Interviewer: How does an antibody grip a surface where exposed aromatic and aliphatic side chains lie among charged ones? The target is a leucine-rich repeat domain-containing protein from Collinsella sp. An271.

Its sequence is: MHPASSITSLDLSGCPALVSLDCSGNLIESLDLSGLPALERLDCWDNLIESLDVSACPSLWQLYCQGNRIADLTALREWLAQDGRLGAVEPQLAGEGEIEI

The starting Fv, with its heavy chain (HC) and light chain (LC) each numbered sequentially, is: VH: EVQLQESGPSLVKPSQTLSLTCSVTGDSDTGGLWSWIRKFPGNKLEYMGYISKGGLRYYHPSLKSRISITRDTSKNQYYLQLNSVTTEDTATYYCARDVLRYWGQGTSVTVSS VL: DIVLTQSPATLSVTPGDSVSLSCRASQSVNDSLHWYQQKSHESPRLLIKYADTRLSGIPSRFSGSGSGTDFTLSINSVETEDFGMYFCQQQLFDPWTFGGGTKLEIK

Predicted complex (target, then binder):
């Protein structure tokens, strides 16, 4: 059973030693990963993220960010194509995930 | 270039502990996974688990109660320990680095009385 | 667990033939499907990652396609060095699982 979640933002500024983050299945619109030099695994699939920058995470080897609203996947596809990288960046809901107010 | 070599016993008796060592050379240790995989007779591959640079561990659910993967960074080695083996643990065991990019040559282990 | 069904189990060909190897997943794995080659007495070698991305150093006669549940590894003009086992593997769902393999052998 997975209770409904209403998390819309996540403050990571106090977590520089964080190694693994699973924030999947929330309502997050942006995720600031600066200051997470030890992060190795990020699961953020099924959120409302519109852009995601993992360049501040030199230890990252796992990224699952499918099911978001990221329109430009160029950098993430290049990241995933590197050796030793694991994850998924597709599909995204940007074209079909437009929400009526 | 990353090179890996498995070592350990080729024959283990049922109920004993299988202990294998993976020796790694040429690795910059930039992250990723230190993995163990096994191939059963009949070409069935099973991903057994990993340890990460930050100490995250993952074990296949069927092995959770009896598997341990550890590292010794000072020796550039990592280890598989599988307790309480049975004849069904007879396989070729591989260590692998990164996300299954670099593999060792494999070591054959037979579990038999 | 995600079951990957590879077919055919054995494929007998003459060098120069073009072949396709199938991998079918029990549910969608998006594009998180990878292909390995294992020749006799060798360790597995990663050929294709994420359904269609060939690793550096892999000959261009190897290509991958598909998404979701149906995937194909194609070898255009098989060479004698290509004979061996081919495995698919998914990395979207825990646990990671491999297909049962296709043996590519000389006719």
């Amino acid at each position: 059973m997975h209770p409904a979640s209403s998390i819309t933002s996540l403050d990571l500024s106090g977590c520089p030693a964080l190694v693994s983050l699973d924030c999947s299945g929330n309502l997050i619109e942006s995720l600031d990963l600066s200051g997470l030099p030890a992060l190795e695994r990020l699961d953020c699939w099924d959120n409302l993220i519109e852009s995601l920058d993992v360049s501040a995470c030199p230890s990252l080897w796992q990224l699952y960010c499918q099911g978001n609203r990221i329109a430009d996947l160029t950098a993430l596809r290049e990241w995933l194509a590197q050796d030793g990288r694991l994850g998924a960046v597709e599909p995204q809901l940007a074209g079909e995930g437009e929400i009526e107010i | 270039e990353v090179q890996l070599q498995e070592s350990g016993p080729s024959l283990v008796k049922p109920s004993q502990t299988l202990s294998l060592t993976c020796s790694v050379t040429g690795d910059s240790d930039t992250g990723g996974l230190w993995s163990w995989i096994r191939k059963f007779p009949g070409n069935k591959l099973e991903y057994m688990g990993y340890i990460s640079k930050g100490g995250l561990r993952y074990y296949h659910p069927s092995l959770k109660s009896r598997i341990s993967i550890t590292r010794d960074t000072s020796k550039n080695q990592y280890y598989l320990q599988l307790n309480s083996v049975t004849t069904e643990d007879t396989a070729t065991y591989y260590c692998a680095r990164d996300v299954l990019r670099y593999w060792g040559q494999g070591t054959s282990v037979t579990v038999s009385s | 667990d995600i079951v990957l069904t590879q077919s055919p189990a054995t494929l007998s060909v003459t060098p120069g033939d073009s072949v396709s190897l199938s991998c079918r997943a029990s549910q969608s794995v998006n594009d998180s499907l990878h292909w390995y080659q294992q020749k006799s007495h060798e360790s597995p070698r990663l050929l294709i990652k994420y359904a269609d991305t060939r690793l550096s150093g892999i000959p261009s006669r190897f290509s991958g396609s598909g998404s979701g549940t149906d995937f194909t590894l194609s070898i255009n003009s098989v060479e004698t060095e290509d004979f061996g086992m081919y495995f698919c593997q998914q990395q979207l769902f825990d646990p990671w699982t491999f297909g049962g393999g296709t043996k590519l052998e000389i006719k």

Designer: It has to cover the greasy groups, such as target W61, Y64 and L86, while giving polar partners to target E40, R41 and D83. All the structures and outcomes here are computed predictions, and real binding may differ.

Interviewer: I'm worried LC Y50W might wreck binding. Should I be?

Designer: Yes, binding is predicted to worsen greatly. LC Y50, in CDR-L2, rests against target L80 and hydrogen bonds to the backbone of target R85 and G87. With tryptophan, no reliable complex emerges. The larger ring lacks a hydroxyl and probably cannot reproduce that fit.

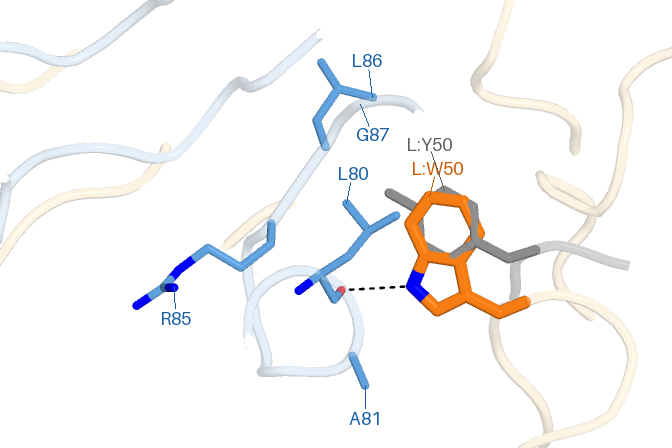
LC Y50W near target L80, A81, R85 and G87, with the old side chain gray, the new one orange and target residues blue. In every panel, a dashed line is a polar contact in that particular model; the text counts only contacts that most of the models share.

Interviewer: Estimate whether HC Y50L with HC S52Y improves, impairs or maintains binding.

Designer: It likely impairs it severely. Both CDR-H2 residues start against target W61, with HC Y50 hydrogen bonding to target R41 and HC S52 to target E40. The mutant has no dependable pose. Losing one hydroxyl and displacing the other could explain that, but I cannot separate the substitutions.

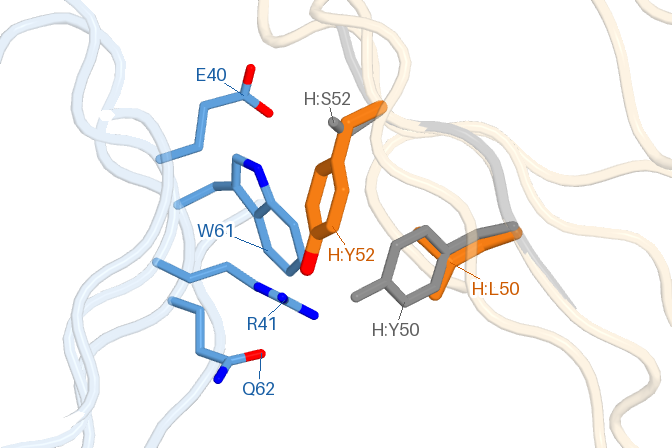
HC Y50L and S52Y laid onto the earlier pose, beside target E40, R41 and W61.

Interviewer: Suppose HC L33P were present. Would this become a poorer binder?

Designer: No, it is predicted to be a better one. This CDR-H1 position touches target W61 as either leucine or proline, but now HC V99 reaches the tryptophan too. The compact proline may make room for it while stiffening the loop. This mutant becomes the running best.

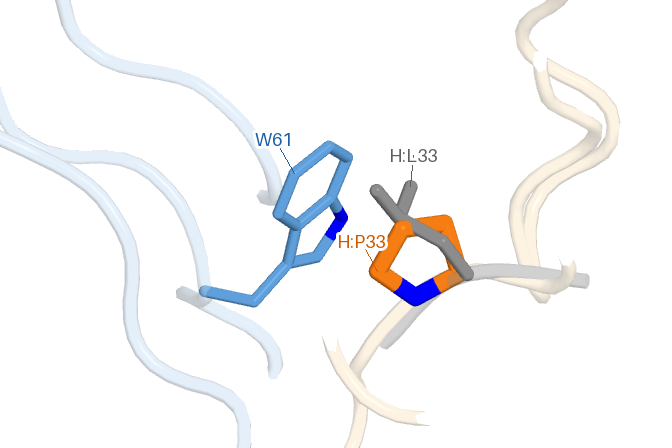
HC L33P beside target W61.

Interviewer: Is HC Y50R tolerated without loss of affinity?

Designer: No, the predicted loss is large. The tyrosine's contacts with target R41 and W61 give way to an uncertain pose. Arginine would put a positive charge near target R41 and remove the ring that lies against the tryptophan, and either could hurt.

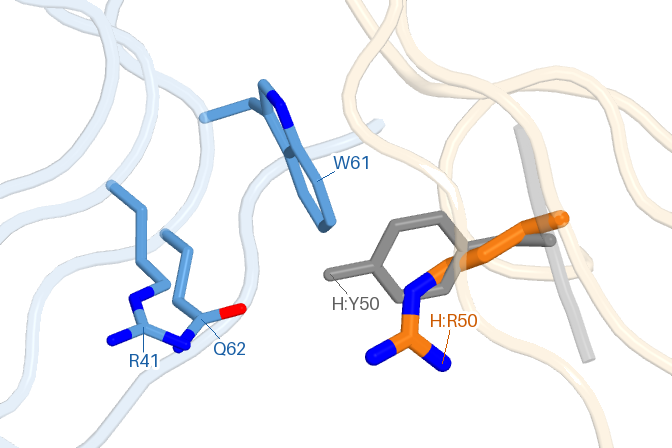
HC Y50R near target R41, W61 and Q62.

Interviewer: What is your verdict on HC G32L with HC L56M: help, hindrance or neither?

Designer: A major hindrance, by prediction. HC G32, in CDR-H1, only grazes target W61 and G84, whereas leucine presses against W61. In CDR-H2, methionine keeps HC L56's contacts with target V19, S20 and R41 and adds E40. These contacts don't explain the decline, and neither substitution can be singled out.

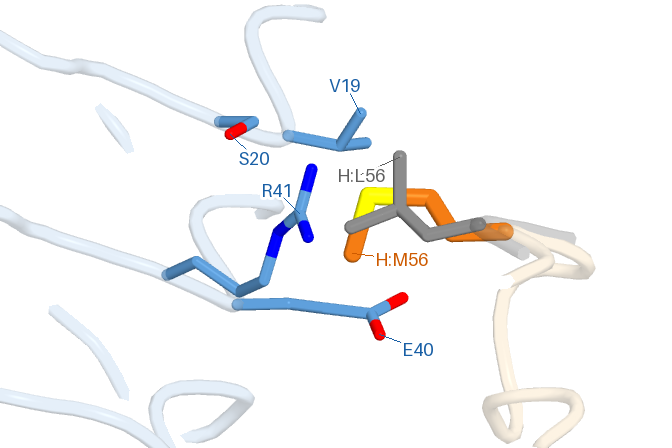
HC L56M beside target V19, S20, E40 and R41.

Interviewer: Up, down or flat: how does HC Y50V with HC G55N affect binding?

Designer: Far down, in the prediction. Valine makes no lasting contact where tyrosine engaged target R41 and W61, presumably because it is too short. HC position 55, also in CDR-H2, has no persistent target contact before or after. I suspect the missing tyrosine, though replacing a loop glycine could also matter.

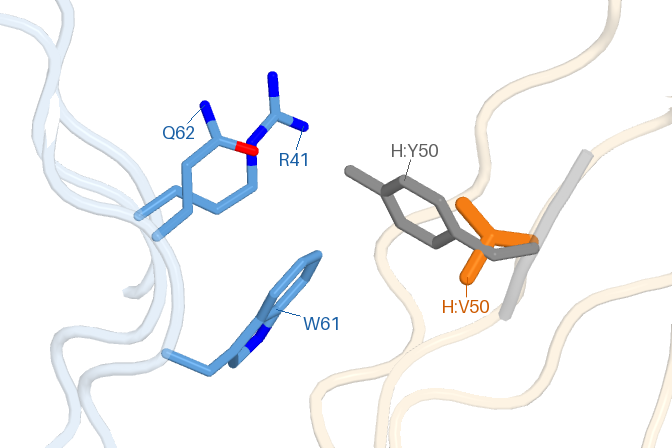
HC Y50V near target R41, W61 and Q62.

Interviewer: Should I worry that HC Y50K might wreck binding?

Designer: Yes, it is predicted to be much worse, with no trustworthy pose. Lysine supplies neither the ring against target W61 nor the hydroxyl for target R41. Since the mutants with neutral replacements also fare badly, losing those features seems a broader explanation than charge repulsion alone.

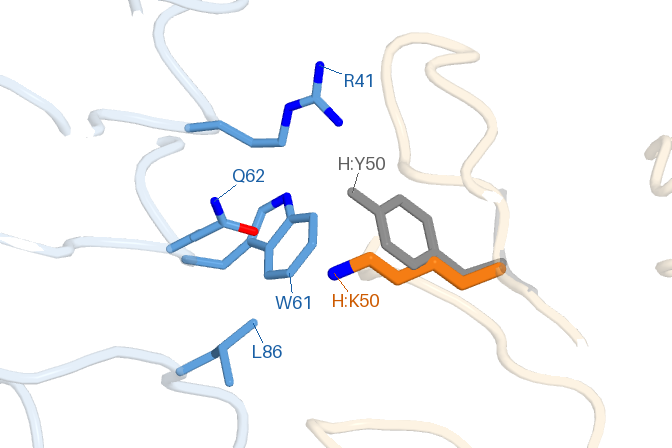
HC Y50K laid onto the earlier pose, near target R41, W61 and L86.

Interviewer: What would you estimate for LC N30D: improved, impaired or maintained binding?

Designer: Likely maintained. The CDR-L1 asparagine only brushes target E90 and P91, while aspartate hydrogen bonds to target Q66. Elsewhere, LC S32 gains a hydrogen bond to target Y64, LC D94 a salt bridge to R41, and LC W96 a contact with W61. LC D31 also escapes the like charge of target E90. However, HC S52 loses touch with target W61, and HC L56 with target S20. The rearrangement brings no clear net benefit, so the running best keeps asparagine.

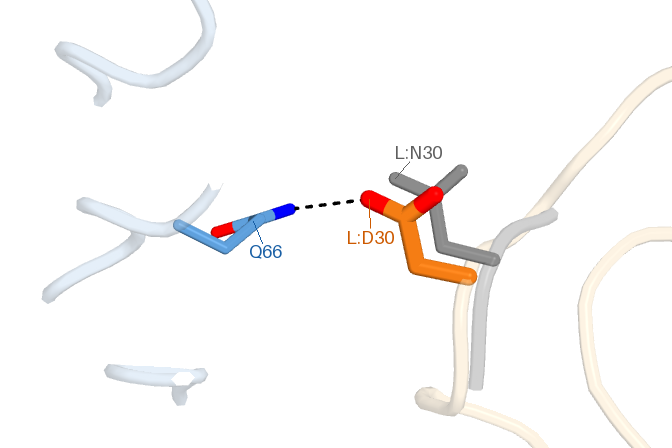
LC N30D beside target Q66, with the old binder laid onto the new pose.

Interviewer: Suppose HC D98A were present. Would binding be poorer?

Designer: No, it is expected to be better. The CDR-H3 aspartate sits against target G84, which alanine scarcely reaches. Less contact doesn't explain a gain by itself, but the aspartate has no salt bridge to the target, and removing a partly buried charge may save the cost of stripping away its water. HC A98 joins HC P33 in the running best.

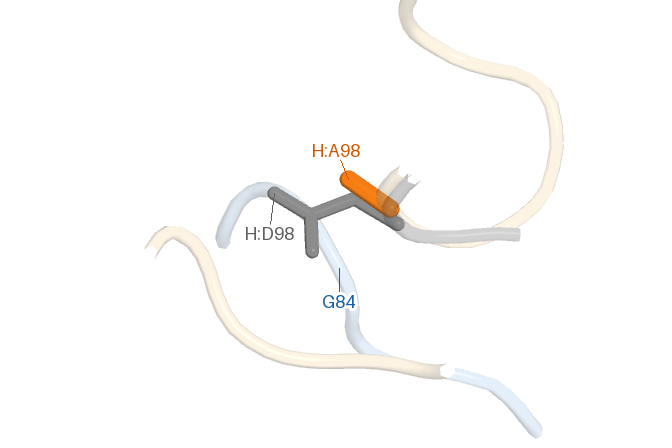
HC D98A beside target G84.

Interviewer: Can HC P33G be tolerated without losing affinity?

Designer: No, predicted affinity falls sharply. Proline lies against target W61, while the glycine mutant has no convincing placement on the target. Glycine removes the contacting side chain and frees the backbone, so smallness alone is probably not what favors proline.

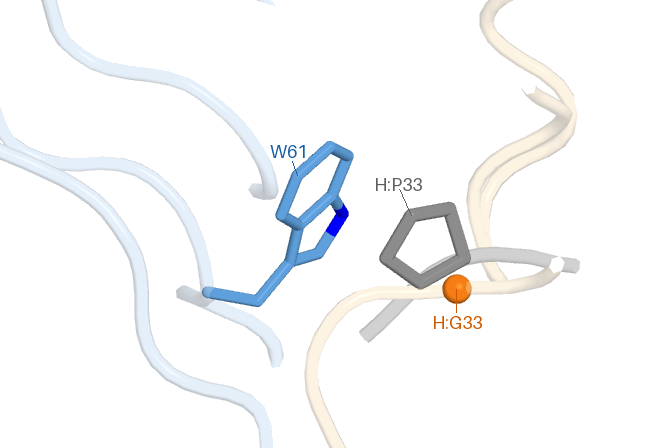
HC P33G laid onto the earlier pose, beside target W61.

Interviewer: Is HC G31P a help, a hindrance or neither?

Designer: Neither, really, as predicted. This CDR-H1 glycine skims target G84, and proline settles against both G84 and R85. The loop seems to accommodate the ring without profiting from the extra contact, and the running best keeps glycine.

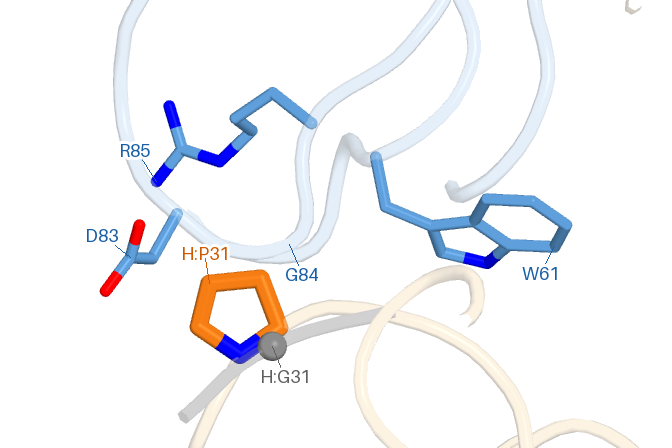
HC G31P near target D83, G84 and R85.

Interviewer: Up, down or flat for HC P33M?

Designer: Down, according to the prediction. Methionine still touches target W61, but HC V99 no longer does, and HC R101 stops packing against target D83. As with the original leucine, a longer side chain seems to keep HC V99 off the tryptophan. Proline stays.

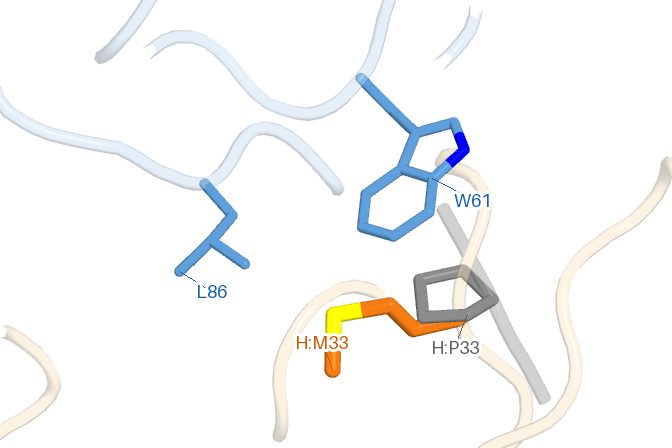
HC P33M near target W61 and L86.

Interviewer: I'm worried about HC L56I with LC Q91L. Should I be?

Designer: Yes, binding is predicted to worsen. Isoleucine keeps leucine's contacts with target V19 and R41 and exchanges S20 for E40. LC position 91, in CDR-L3, retains its backbone hydrogen bond to target Y64 and its contact with L86. Such similar contacts leave the decline unexplained, and I cannot assign it to either substitution.

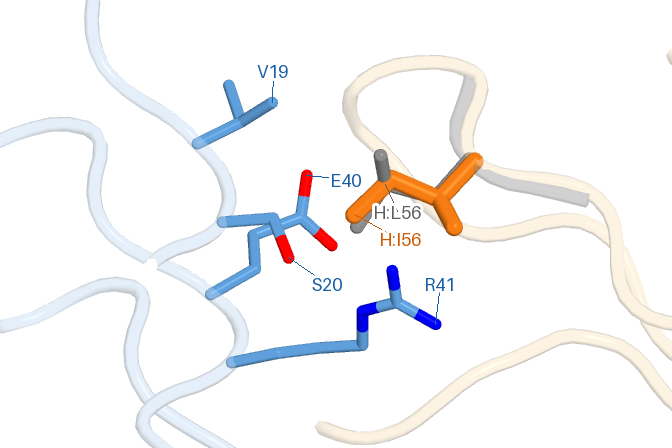
HC L56I beside target V19, S20, E40 and R41.

Interviewer: Estimate the effect of HC G54D with HC V99T.

Designer: It likely impairs binding greatly. HC G54, in CDR-H2, hydrogen bonds through its backbone to target E40. Aspartate loses that bond and brings its negative charge close to E40, although it bonds to target S59. In CDR-H3, threonine keeps valine's contacts with target W61 and L86 but loses G84, and it puts a hydroxyl in a greasy spot.

Elsewhere, HC Y102 gains contact with target D83, LC S32 engages target Y64, and LC D31 moves clear of target E90. HC L56 and R101 stop packing against target S20 and D83, respectively. Repulsion and a buried polar group are both plausible causes, and this mutant cannot distinguish them.

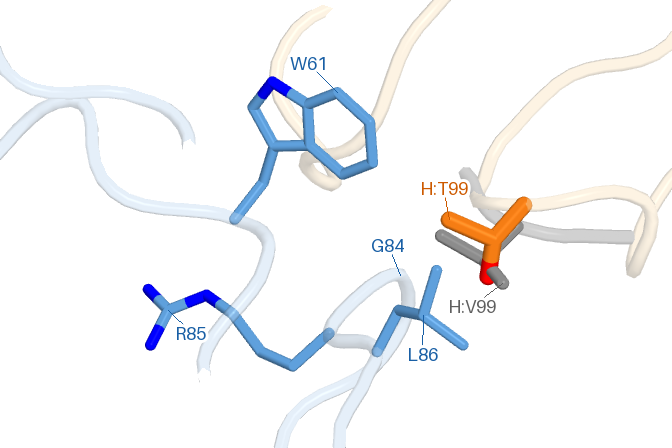
HC V99T near target W61, G84 and L86.

Interviewer: Suppose LC N30L were present. Would this be a poorer binder?

Designer: No, it is predicted to be about as good as before. In the running best, asparagine rests on target P91, and leucine keeps that contact and adds Q66. With aspartate also neutral in effect, this position appears permissive. The substitution is not carried forward.

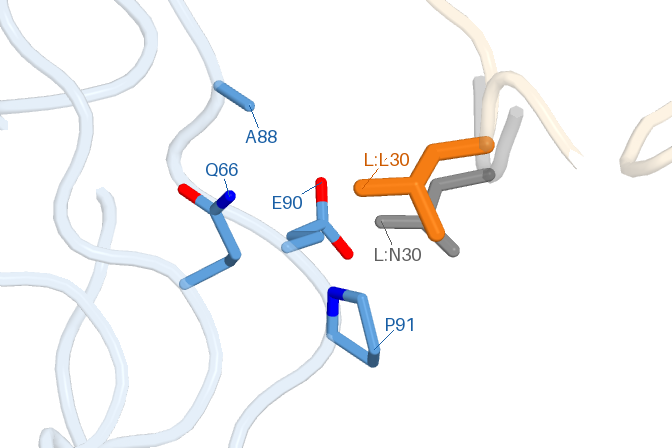
LC N30L near target Q66, E90 and P91.

Interviewer: Is HC L56I with LC S32V tolerated without loss of affinity?

Designer: Yes, and predicted affinity even improves. Isoleucine again trades target S20 for E40 while keeping V19 and R41. LC position 32, in CDR-L1, only grazes target G87 and A88 as either serine or valine, so the contacts offer little explanation. The earlier pairing of HC L56I fared worse, which suggests its partner matters, but neither substitution appears alone. Both enter the running best.

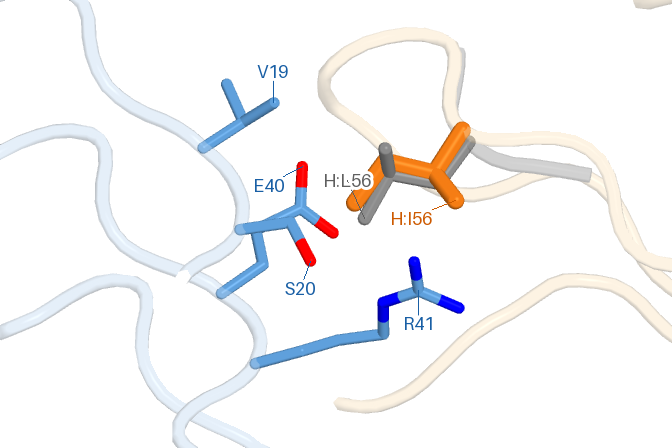
HC L56I, from the mutant with LC S32V, beside target V19, S20, E40 and R41.

Interviewer: Which design comes out best overall?

Designer: That one, carrying HC L33P, L56I and D98A plus LC S32V. It is predicted to bind far better than the start, and its modelled interface is confident.

Its sequence is: VH: EVQLQESGPSLVKPSQTLSLTCSVTGDSDTGGPWSWIRKFPGNKLEYMGYISKGGIRYYHPSLKSRISITRDTSKNQYYLQLNSVTTEDTATYYCARAVLRYWGQGTSVTVSS VL: DIVLTQSPATLSVTPGDSVSLSCRASQSVNDVLHWYQQKSHESPRLLIKYADTRLSGIPSRFSGSGSGTDFTLSINSVETEDFGMYFCQQQLFDPWTFGGGTKLEIK

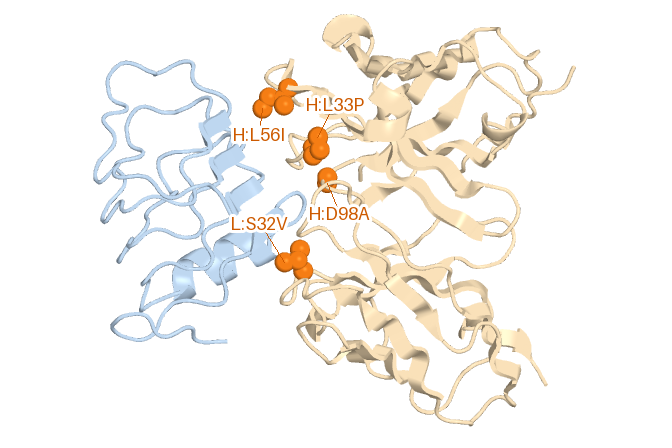
The final complex, with the target pale blue, the binder pale orange and the side chains that differ from the start as orange spheres.

Interviewer: So what does this target want from a binder?

Designer: The predictions favor a close, nonpolar fit around target W61, provided by HC P33, Y50 and V99. HC V99, LC Q91 and LC W96 cover target L86, LC L92 meets Y64, and an aliphatic side chain at HC 56 lies across V19, E40 and R41.

They also favor keeping the polar partners around that core: HC Y50 for target R41, HC S52 and the HC G54 backbone for E40, HC R101 and Y102 for D83, LC K49 for the A81 backbone, and LC Y50 for the G87 backbone. Alanine is preferred to aspartate at HC 98, while LC 30 and HC 31 have some latitude.

They argue against replacing either chain's Y50 and against glycine or a long side chain at HC 33. Less certainly, since the evidence comes from paired substitutions, they discourage bulk at HC 32 or 52, an acid at HC 54, a polar group at HC 99 and leucine at LC 91.